# Fitting a minibinder to an Enterococcus LytTR-type domain

How can one small protein satisfy a surface that mixes strand backbone, aromatic rings and charged side chains? Each polar group it buries needs a partner, and each nonpolar group needs room. The target here is an HTH LytTR-type domain-containing protein from Enterococcus, and the binder has 75 residues. All structures are computer models, and all effects on binding are predictions, not measurements.

Target sequence: MRIKFGIDNHIAQDTVKVTAHSSCEKTWGRIKEAILTTEQTIVVIDAKTNKKVSRLLSDVSSIESKEQMCHVVFTSNERYLLAVRLKIVEKQFTSYGFVRINISTLVNRSFIKAFRSTDNARVEIEMKNGSKFIVNRHYVKKFKEMWV

Starting binder: SRVLRIIFRDGKPTMRAIVDVETEDGEKRRYIVEIYKYPPSLSEANLAAIVNAAVLEANGGKRIKEFNLTFTELN

Modelled complex:
Amino acid sequence: MRIKFGIDNHIAQDTVKVTAHSSCEKTWGRIKEAILTTEQTIVVIDAKTNKKVSRLLSDVSSIESKEQMCHVVFTSNERYLLAVRLKIVEKQFTSYGFVRINISTLVNRSFIKAFRSTDNARVEIEMKNGSKFIVNRHYVKKFKEMWV
Amino acid sequence: SRVLRIIFRDGKPTMRAIVDVETEDGEKRRYIVEIYKYPPSLSEANLAAIVNAAVLEANGGKRIKEFNLTFTELN
């Protein structure tokens, strides 16, 4: 894939125009996802200071439901809190590459370093930050479909 | 191995991604992704998403059993 940037002052000031050869159509959704994620933020709570912090969504590795709270884990391994139910978080961020892998966990598919199917019809995942997860049987089909 | 190129600007490659894939039919594939002039303002997640898109296109929609992605900075 070759990406070239160009300036076009004939389009609106708040607009980015993306054009591609027709052979890219089947990958267009992933290209759109990468571009849209660049600007998206998430407001999280620093548990140490109890202050709200705006962070880039593209820096989030995983979102884990624990004890009625979501824990937002960044690529740096920093953890923040999010007082929103995981189901709502899933709906909000599915278009930004977050995939449900079990009842308590969303992962950012762009930070999956490796995955391997196991003998028990599950998938083992290693994230770039070293975190490891299991995709439970119920979620394996949908997880693999997002990698086709 | 197959070599793929992601070119942000003309020049020399500044990053390499090695992607090892085993398909569900047991075929092992290596993609070497050369990344030219990676802009620092682009996050690692967005770069990985672009690399993944390129590899999945080259892999032709085959189901993947195992996947491994490694980035290396080039001097």

Each candidate makes changes to the current lead, initially this starting binder, and is compared with it.

## The strands and their surroundings

Q: What follows from changing arginine 5 to methionine, phenylalanine 8 to tyrosine and lysine 65 to leucine?

A: The candidate ranks worse. In the lead, Arg5 grazes target Met1 and Arg2, Phe8 rests on target Phe5, and Lys65 in strand 4 hydrogen-bonds through its backbone to target Ser117. The candidate cannot be placed reliably, so its contacts are unknown.

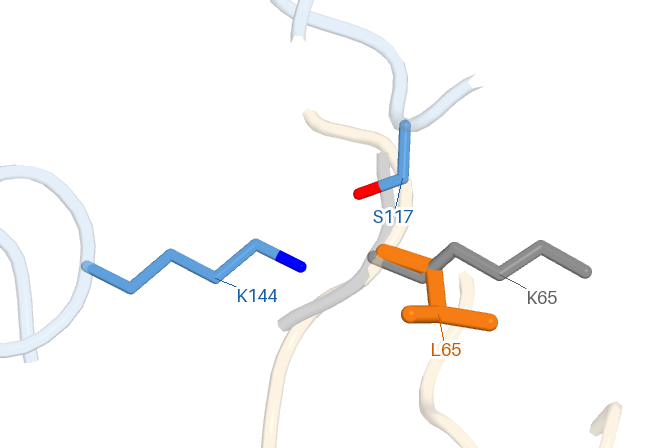
Lysine 65 to leucine near Ser117 and Lys144, with the old side chain gray, the new one orange and target residues blue. These views use one predicted model apiece and draw its polar contacts as dashes; some don't hold up in repeat predictions, and the text doesn't count them.

Q: How do isoleucine 7 to tyrosine and phenylalanine 67 to glycine fare?

A: They rank far worse, with an uncertain pose. Ile7 pairs backbones with target Ile3, while Phe67 lies against target Lys113, Phe115 and Trp147. Glycine removes that ring and loosens a strand, which plausibly contributes.

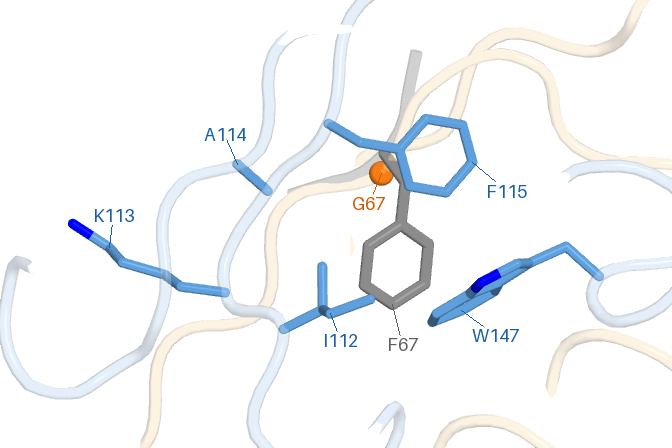
Phenylalanine 67 to glycine, overlaid on the lead's pose near target Phe115 and Trp147.

Q: What about glutamate 24 to aspartate with lysine 65 to leucine?

A: This pair ranks worse and has no dependable placement. Glu24, in a loop, forms a salt bridge with target Lys144. Aspartate keeps the charge but may fall short, though Leu65 could equally be responsible.

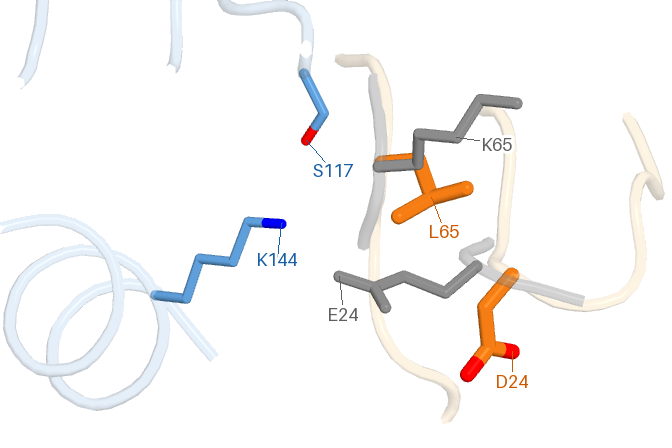
Lysine 65 to leucine and glutamate 24 to aspartate, with target Ser117 and Lys144.

Q: Suppose we change isoleucine 7 to methionine, asparagine 46 to histidine and alanine 48 to proline?

A: The ranking is worse, and the pose unresolved. On the binder's helix, Asn46 hydrogen-bonds to target Thr38 and Ala48 meets target Ser110. Proline lacks the amide hydrogen a helix needs, making it a reasonable suspect.

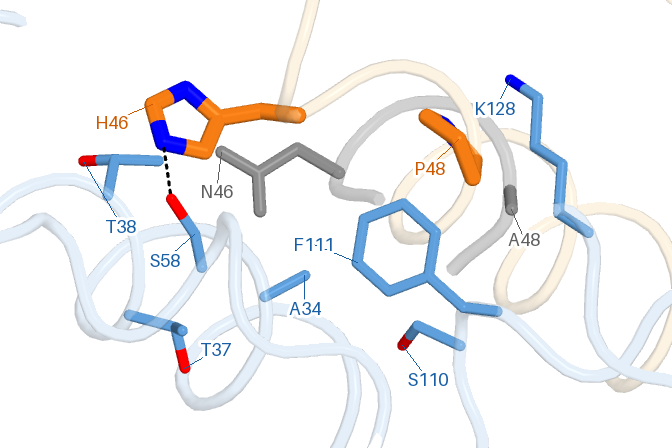
Asparagine 46 to histidine and alanine 48 to proline, near target Thr38 and Ser110.

Q: Where do isoleucine 64 to leucine and phenylalanine 67 to glutamate rank?

A: Far worse, without a trustworthy pose. Both original side chains contact target Phe115. Leucine stays nonpolar, but glutamate would bring a charge to an aromatic patch, probably the costlier change.

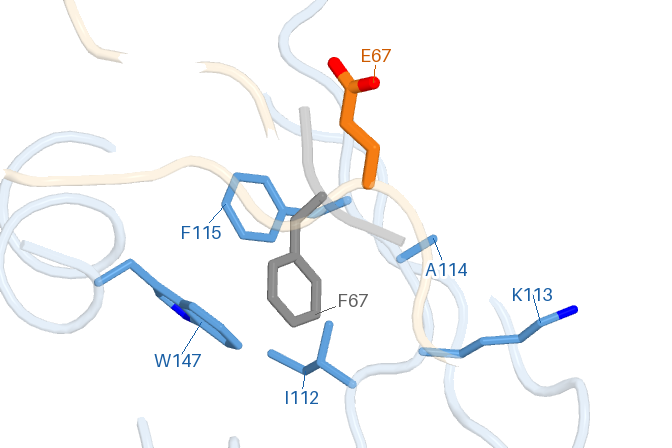
Phenylalanine 67 to glutamate, overlaid on the lead's pose near target Phe115 and Trp147.

## The helix and neighbouring strands

Q: What comes of isoleucine 6 to tyrosine, alanine 45 to asparagine and lysine 65 to arginine?

A: The trio ranks worse, and its placement is unclear. Ile6 only brushes target Met1 and Ile3, while Ala45 sits against target Ser58. All three replacements are larger, but the contacts single out no cause.

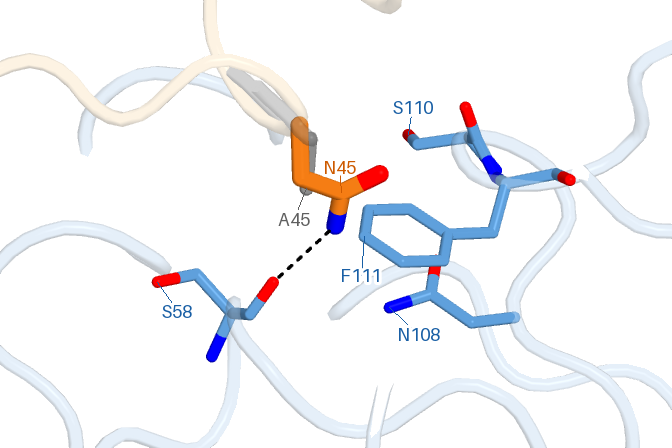
Alanine 45 to asparagine near target Ser58, Ser110 and Phe111.

Q: And phenylalanine 8 to valine, glutamate 44 to serine and glycine 61 to phenylalanine?

A: These rank far worse and leave the pose in doubt. They remove the ring touching target Phe5 and the acid paired with target Lys128, and add bulk to a loop near target Val148. Any of these might matter.

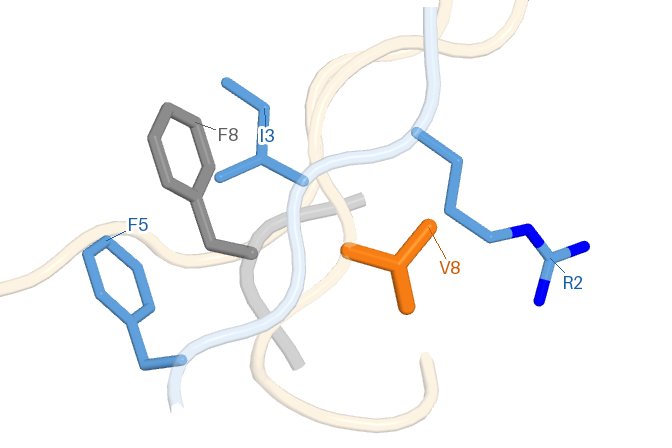
Phenylalanine 8 to valine, overlaid on the lead's pose near target Ile3 and Phe5.

Q: How does the binder take alanine 49 to leucine, glutamate 66 to glutamine and leucine 69 to aspartate?

A: It ranks far worse, with no settled pose. Ala49 touches target Ala34, Glu66 lies along target Arg116, and Leu69 pairs backbones with target Lys113. Glutamine gives up a charge beside the arginine, and aspartate is a poor strand former, so several explanations remain open.

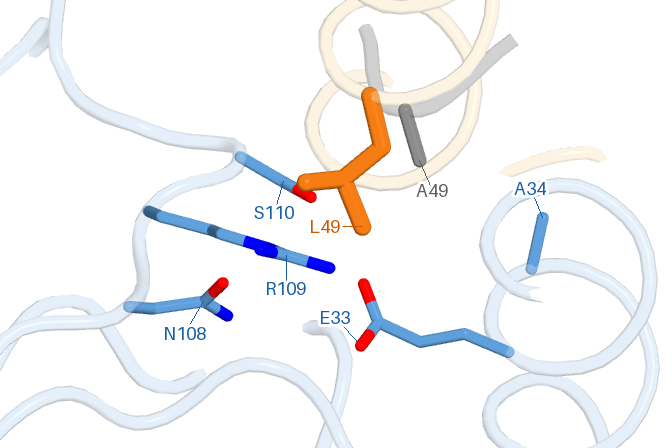
Alanine 49 to leucine, overlaid on the lead's pose near target Ala34 and Ser110.

Q: What happens with lysine 65 to arginine, phenylalanine 67 to tryptophan and phenylalanine 71 to leucine?

A: A far worse ranking results, and the model cannot place the binder securely. Phe71 only skims target Lys128. Tryptophan keeps position 67 aromatic, but may be too large for the space beside target Phe115 and Trp147.

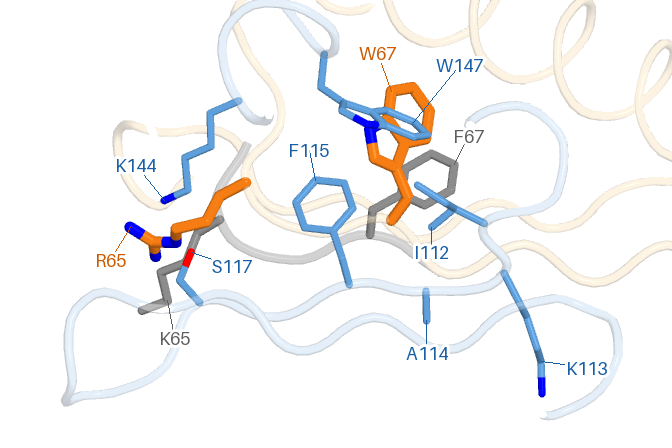
Phenylalanine 67 to tryptophan and lysine 65 to arginine, overlaid on the lead's pose near target Phe115, Ser117 and Trp147.

Q: Consider isoleucine 6 to valine, alanine 45 to serine and isoleucine 50 to lysine: what results?

A: The candidate ranks far worse, its pose undetermined. Ile50 lightly contacts target Ile3 and Ala34, nonpolar neighbours that may suit lysine poorly. Serine also adds a hydroxyl where Ala45 meets target Ser58.

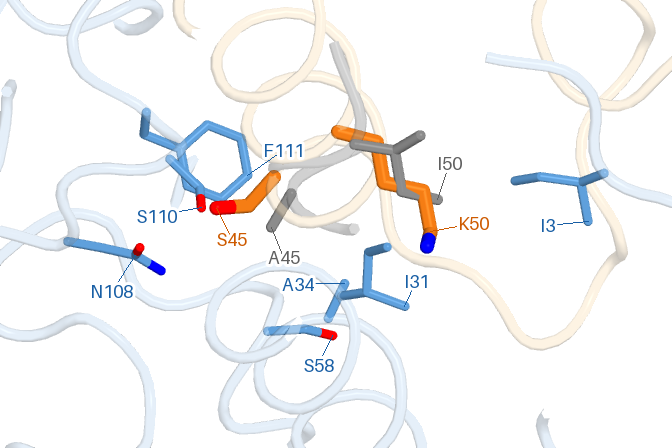
Alanine 45 to serine and isoleucine 50 to lysine, overlaid on the lead's pose near target Ala34 and Ser58.

Q: How do glutamate 44 to lysine and phenylalanine 67 to isoleucine compare with the lead?

A: They rank far worse, with no reliable pose. Lysine would face target Lys128 with a like charge, and isoleucine lacks the flat ring that meets target Trp147. Smaller, larger and charged replacements for Phe67 have all accompanied large losses, suggesting a specific fit, although none is tested alone.

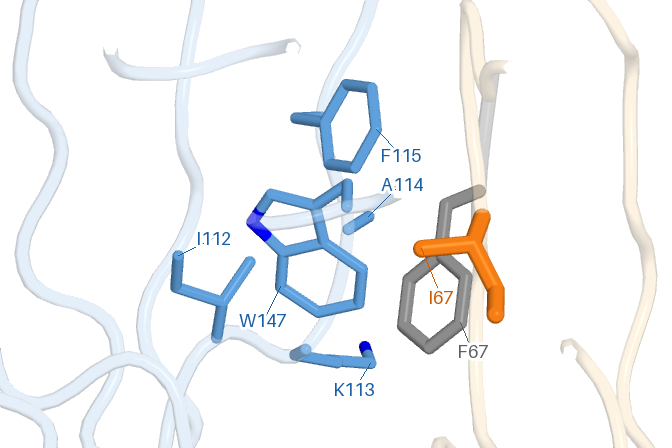
Phenylalanine 67 to isoleucine, overlaid on the lead's pose near target Phe115 and Trp147.

## Along the helix face

Q: What do isoleucine 7 to tyrosine, alanine 48 to serine and alanine 49 to asparagine do?

A: They rank far better, and all three enter the current lead. Tyr7 extends the backbone pairing from target Ile3 to Phe5 and lies against target Lys4. Ser48 hydrogen-bonds to target Lys128 and the backbone of target Ser110. Asn49 keeps its contact with target Ala34 and also bonds to Ser110. Elsewhere, binder Asn68 gains a hydrogen bond to target Lys113, while binder Ser43 loses its bond to target Ser58.

Small polar groups seem to suit the Ser110 loop, offering bonds that alanine, proline and leucine side chains cannot, but the credit cannot be divided. Tyr7 also appeared with Gly67, which strengthens the suspicion against that glycine.

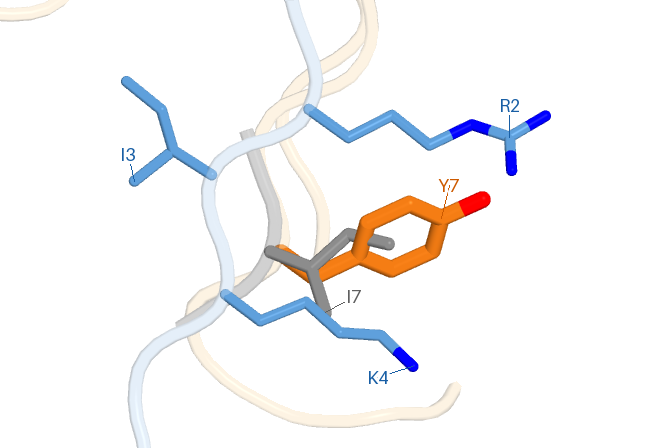
Isoleucine 7 to tyrosine beside target Arg2, Ile3 and Lys4.

Q: What is the effect of leucine 4 to glutamine and leucine 56 to phenylalanine?

A: The pair ranks far worse. In strand 1, Leu4 grazes target Met1, whereas Gln4 makes no lasting contact. On the helix, Leu56 lies against target Arg30 and Trp147, but Phe56 meets Val148 instead. The larger ring may not fit where leucine does.

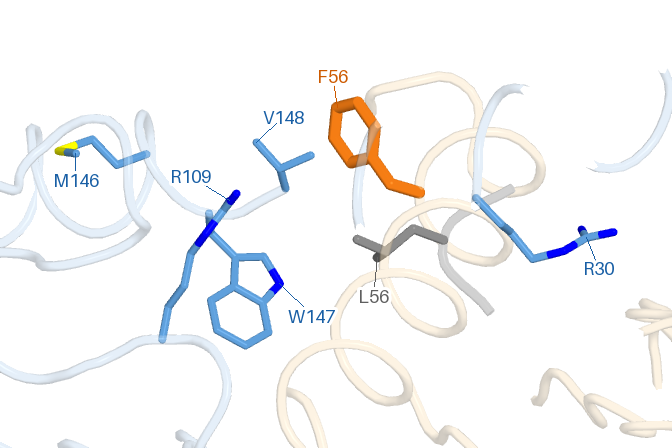
Leucine 56 to phenylalanine near target Arg30, Trp147 and Val148.

Q: Where do asparagine 52 to isoleucine and leucine 69 to lysine leave the design?

A: It ranks better and becomes the current lead. Asn52 makes only glancing contact with target Arg109 and Trp147, while Ile52 nestles against both. A nonpolar side chain plausibly suits the indole ring and arginine's carbon chain, though Lys69 may also contribute. Lys69 keeps the backbone bond to target Lys113. The gain comes despite losing the bonds from binder Ser48 to target Lys128 and binder Asn68 to target Lys113.

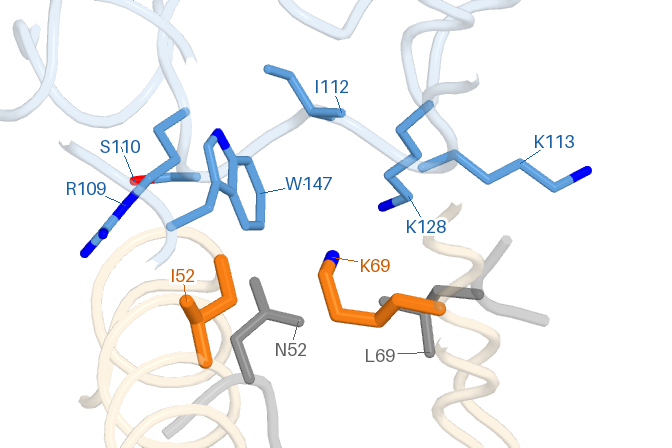
Leucine 69 to lysine and asparagine 52 to isoleucine, near target Arg109, Lys113 and Trp147.

## Loops and adjoining residues

Q: What follows from glutamate 44 to lysine with lysine 65 to tyrosine?

A: The ranking is far worse, and the pose unreliable. Glu44 lies against target Phe111 and forms a salt bridge with target Lys128, so reversing its charge likely hurts. Lys65 bonds to target Ser117 through its backbone, which leaves the role of its side chain unexplained.

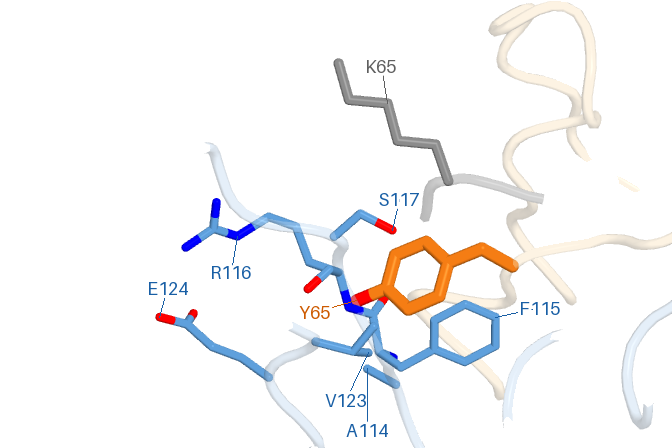
Lysine 65 to tyrosine, overlaid on the lead's pose near target Arg116 and Ser117.

Q: How about leucine 42 to isoleucine, isoleucine 64 to valine and lysine 65 to histidine?

A: Together they rank far worse. The binder shifts, and none of the new residues holds a consistent contact. Lost are Leu42 against target Leu36, Ile64 against target Phe115, and backbone bonds to target Lys144 and Ser117. Even modest changes in shape may unsettle this fit.

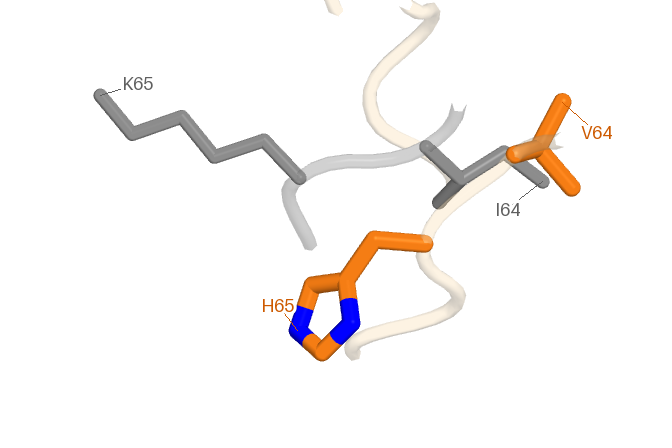
Lysine 65 to histidine and isoleucine 64 to valine, with the old binder overlaid on the new pose and no target residue close enough to draw.

Q: What do serine 41 to aspartate and leucine 42 to tyrosine bring?

A: A far worse ranking, with placement uncertain. Ser41 has no regular target partner, but Leu42 meets target Leu36. With isoleucine and tyrosine both appearing in losing candidates, leucine's shape may matter here.

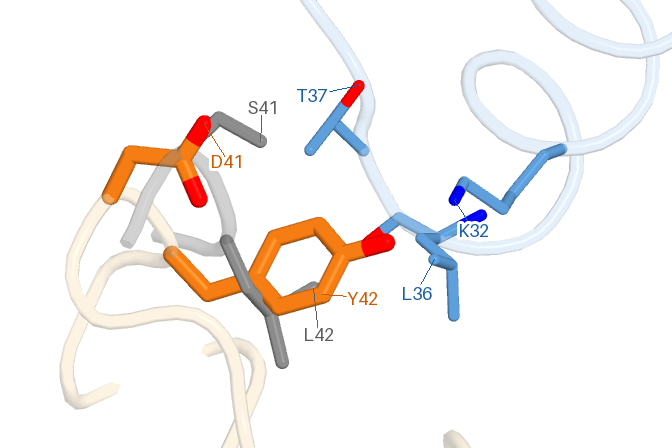
Leucine 42 to tyrosine and serine 41 to aspartate, overlaid on the lead's pose near target Leu36 and Thr37.

Q: How do phenylalanine 8 to isoleucine and isoleucine 64 to aspartate turn out?

A: They rank far worse, and no clear pose emerges. In the current lead, Phe8 touches target Leu36 and Ile64 covers target Phe115. Losing the ring or putting a charge beside Phe115 could each weaken nonpolar contact.

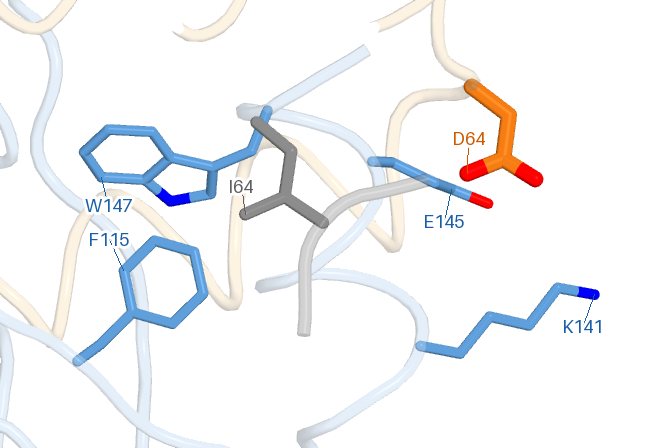
Isoleucine 64 to aspartate, overlaid on the lead's pose near target Phe115 and Trp147.

## What this target wants

The best design carries Tyr7, Ser48, Asn49, Ile52 and Lys69. It ranks far better than the start, and its interface is predicted with confidence.

Final binder: SRVLRIYFRDGKPTMRAIVDVETEDGEKRRYIVEIYKYPPSLSEANLSNIVIAAVLEANGGKRIKEFNKTFTELN

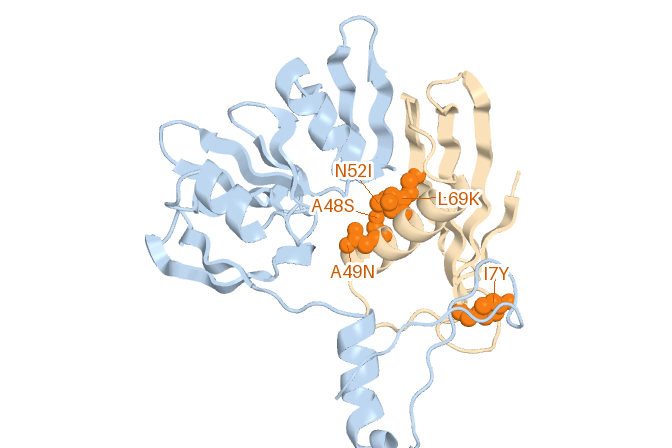
The final complex, with the target pale blue, the binder pale orange and side chains that differ from the start as orange spheres.

The predictions favor a binder strand, residues 65 to 69, paired with target Lys113, Phe115 and Ser117. They favor nonpolar cover for target Phe115 and Trp147 from Ile52, Leu56, Ile64 and Phe67, and for target Leu36 from Phe8 and Leu42. Small polar residues at binder positions 48 and 49 suit target Ser110, while Glu24 and Glu44 meet target Lys144 and Lys128. Binder Arg2 pairs with target Asp14, but Tyr7 is no longer among the main contacts, so its contribution is uncertain.

Since changes always come in groups, the warnings are inferences. The predictions argue against replacing Phe67, Leu42 or Lys65, putting charge at 64, enlarging Leu56, placing proline in the helix, or giving up the negative charge at 44.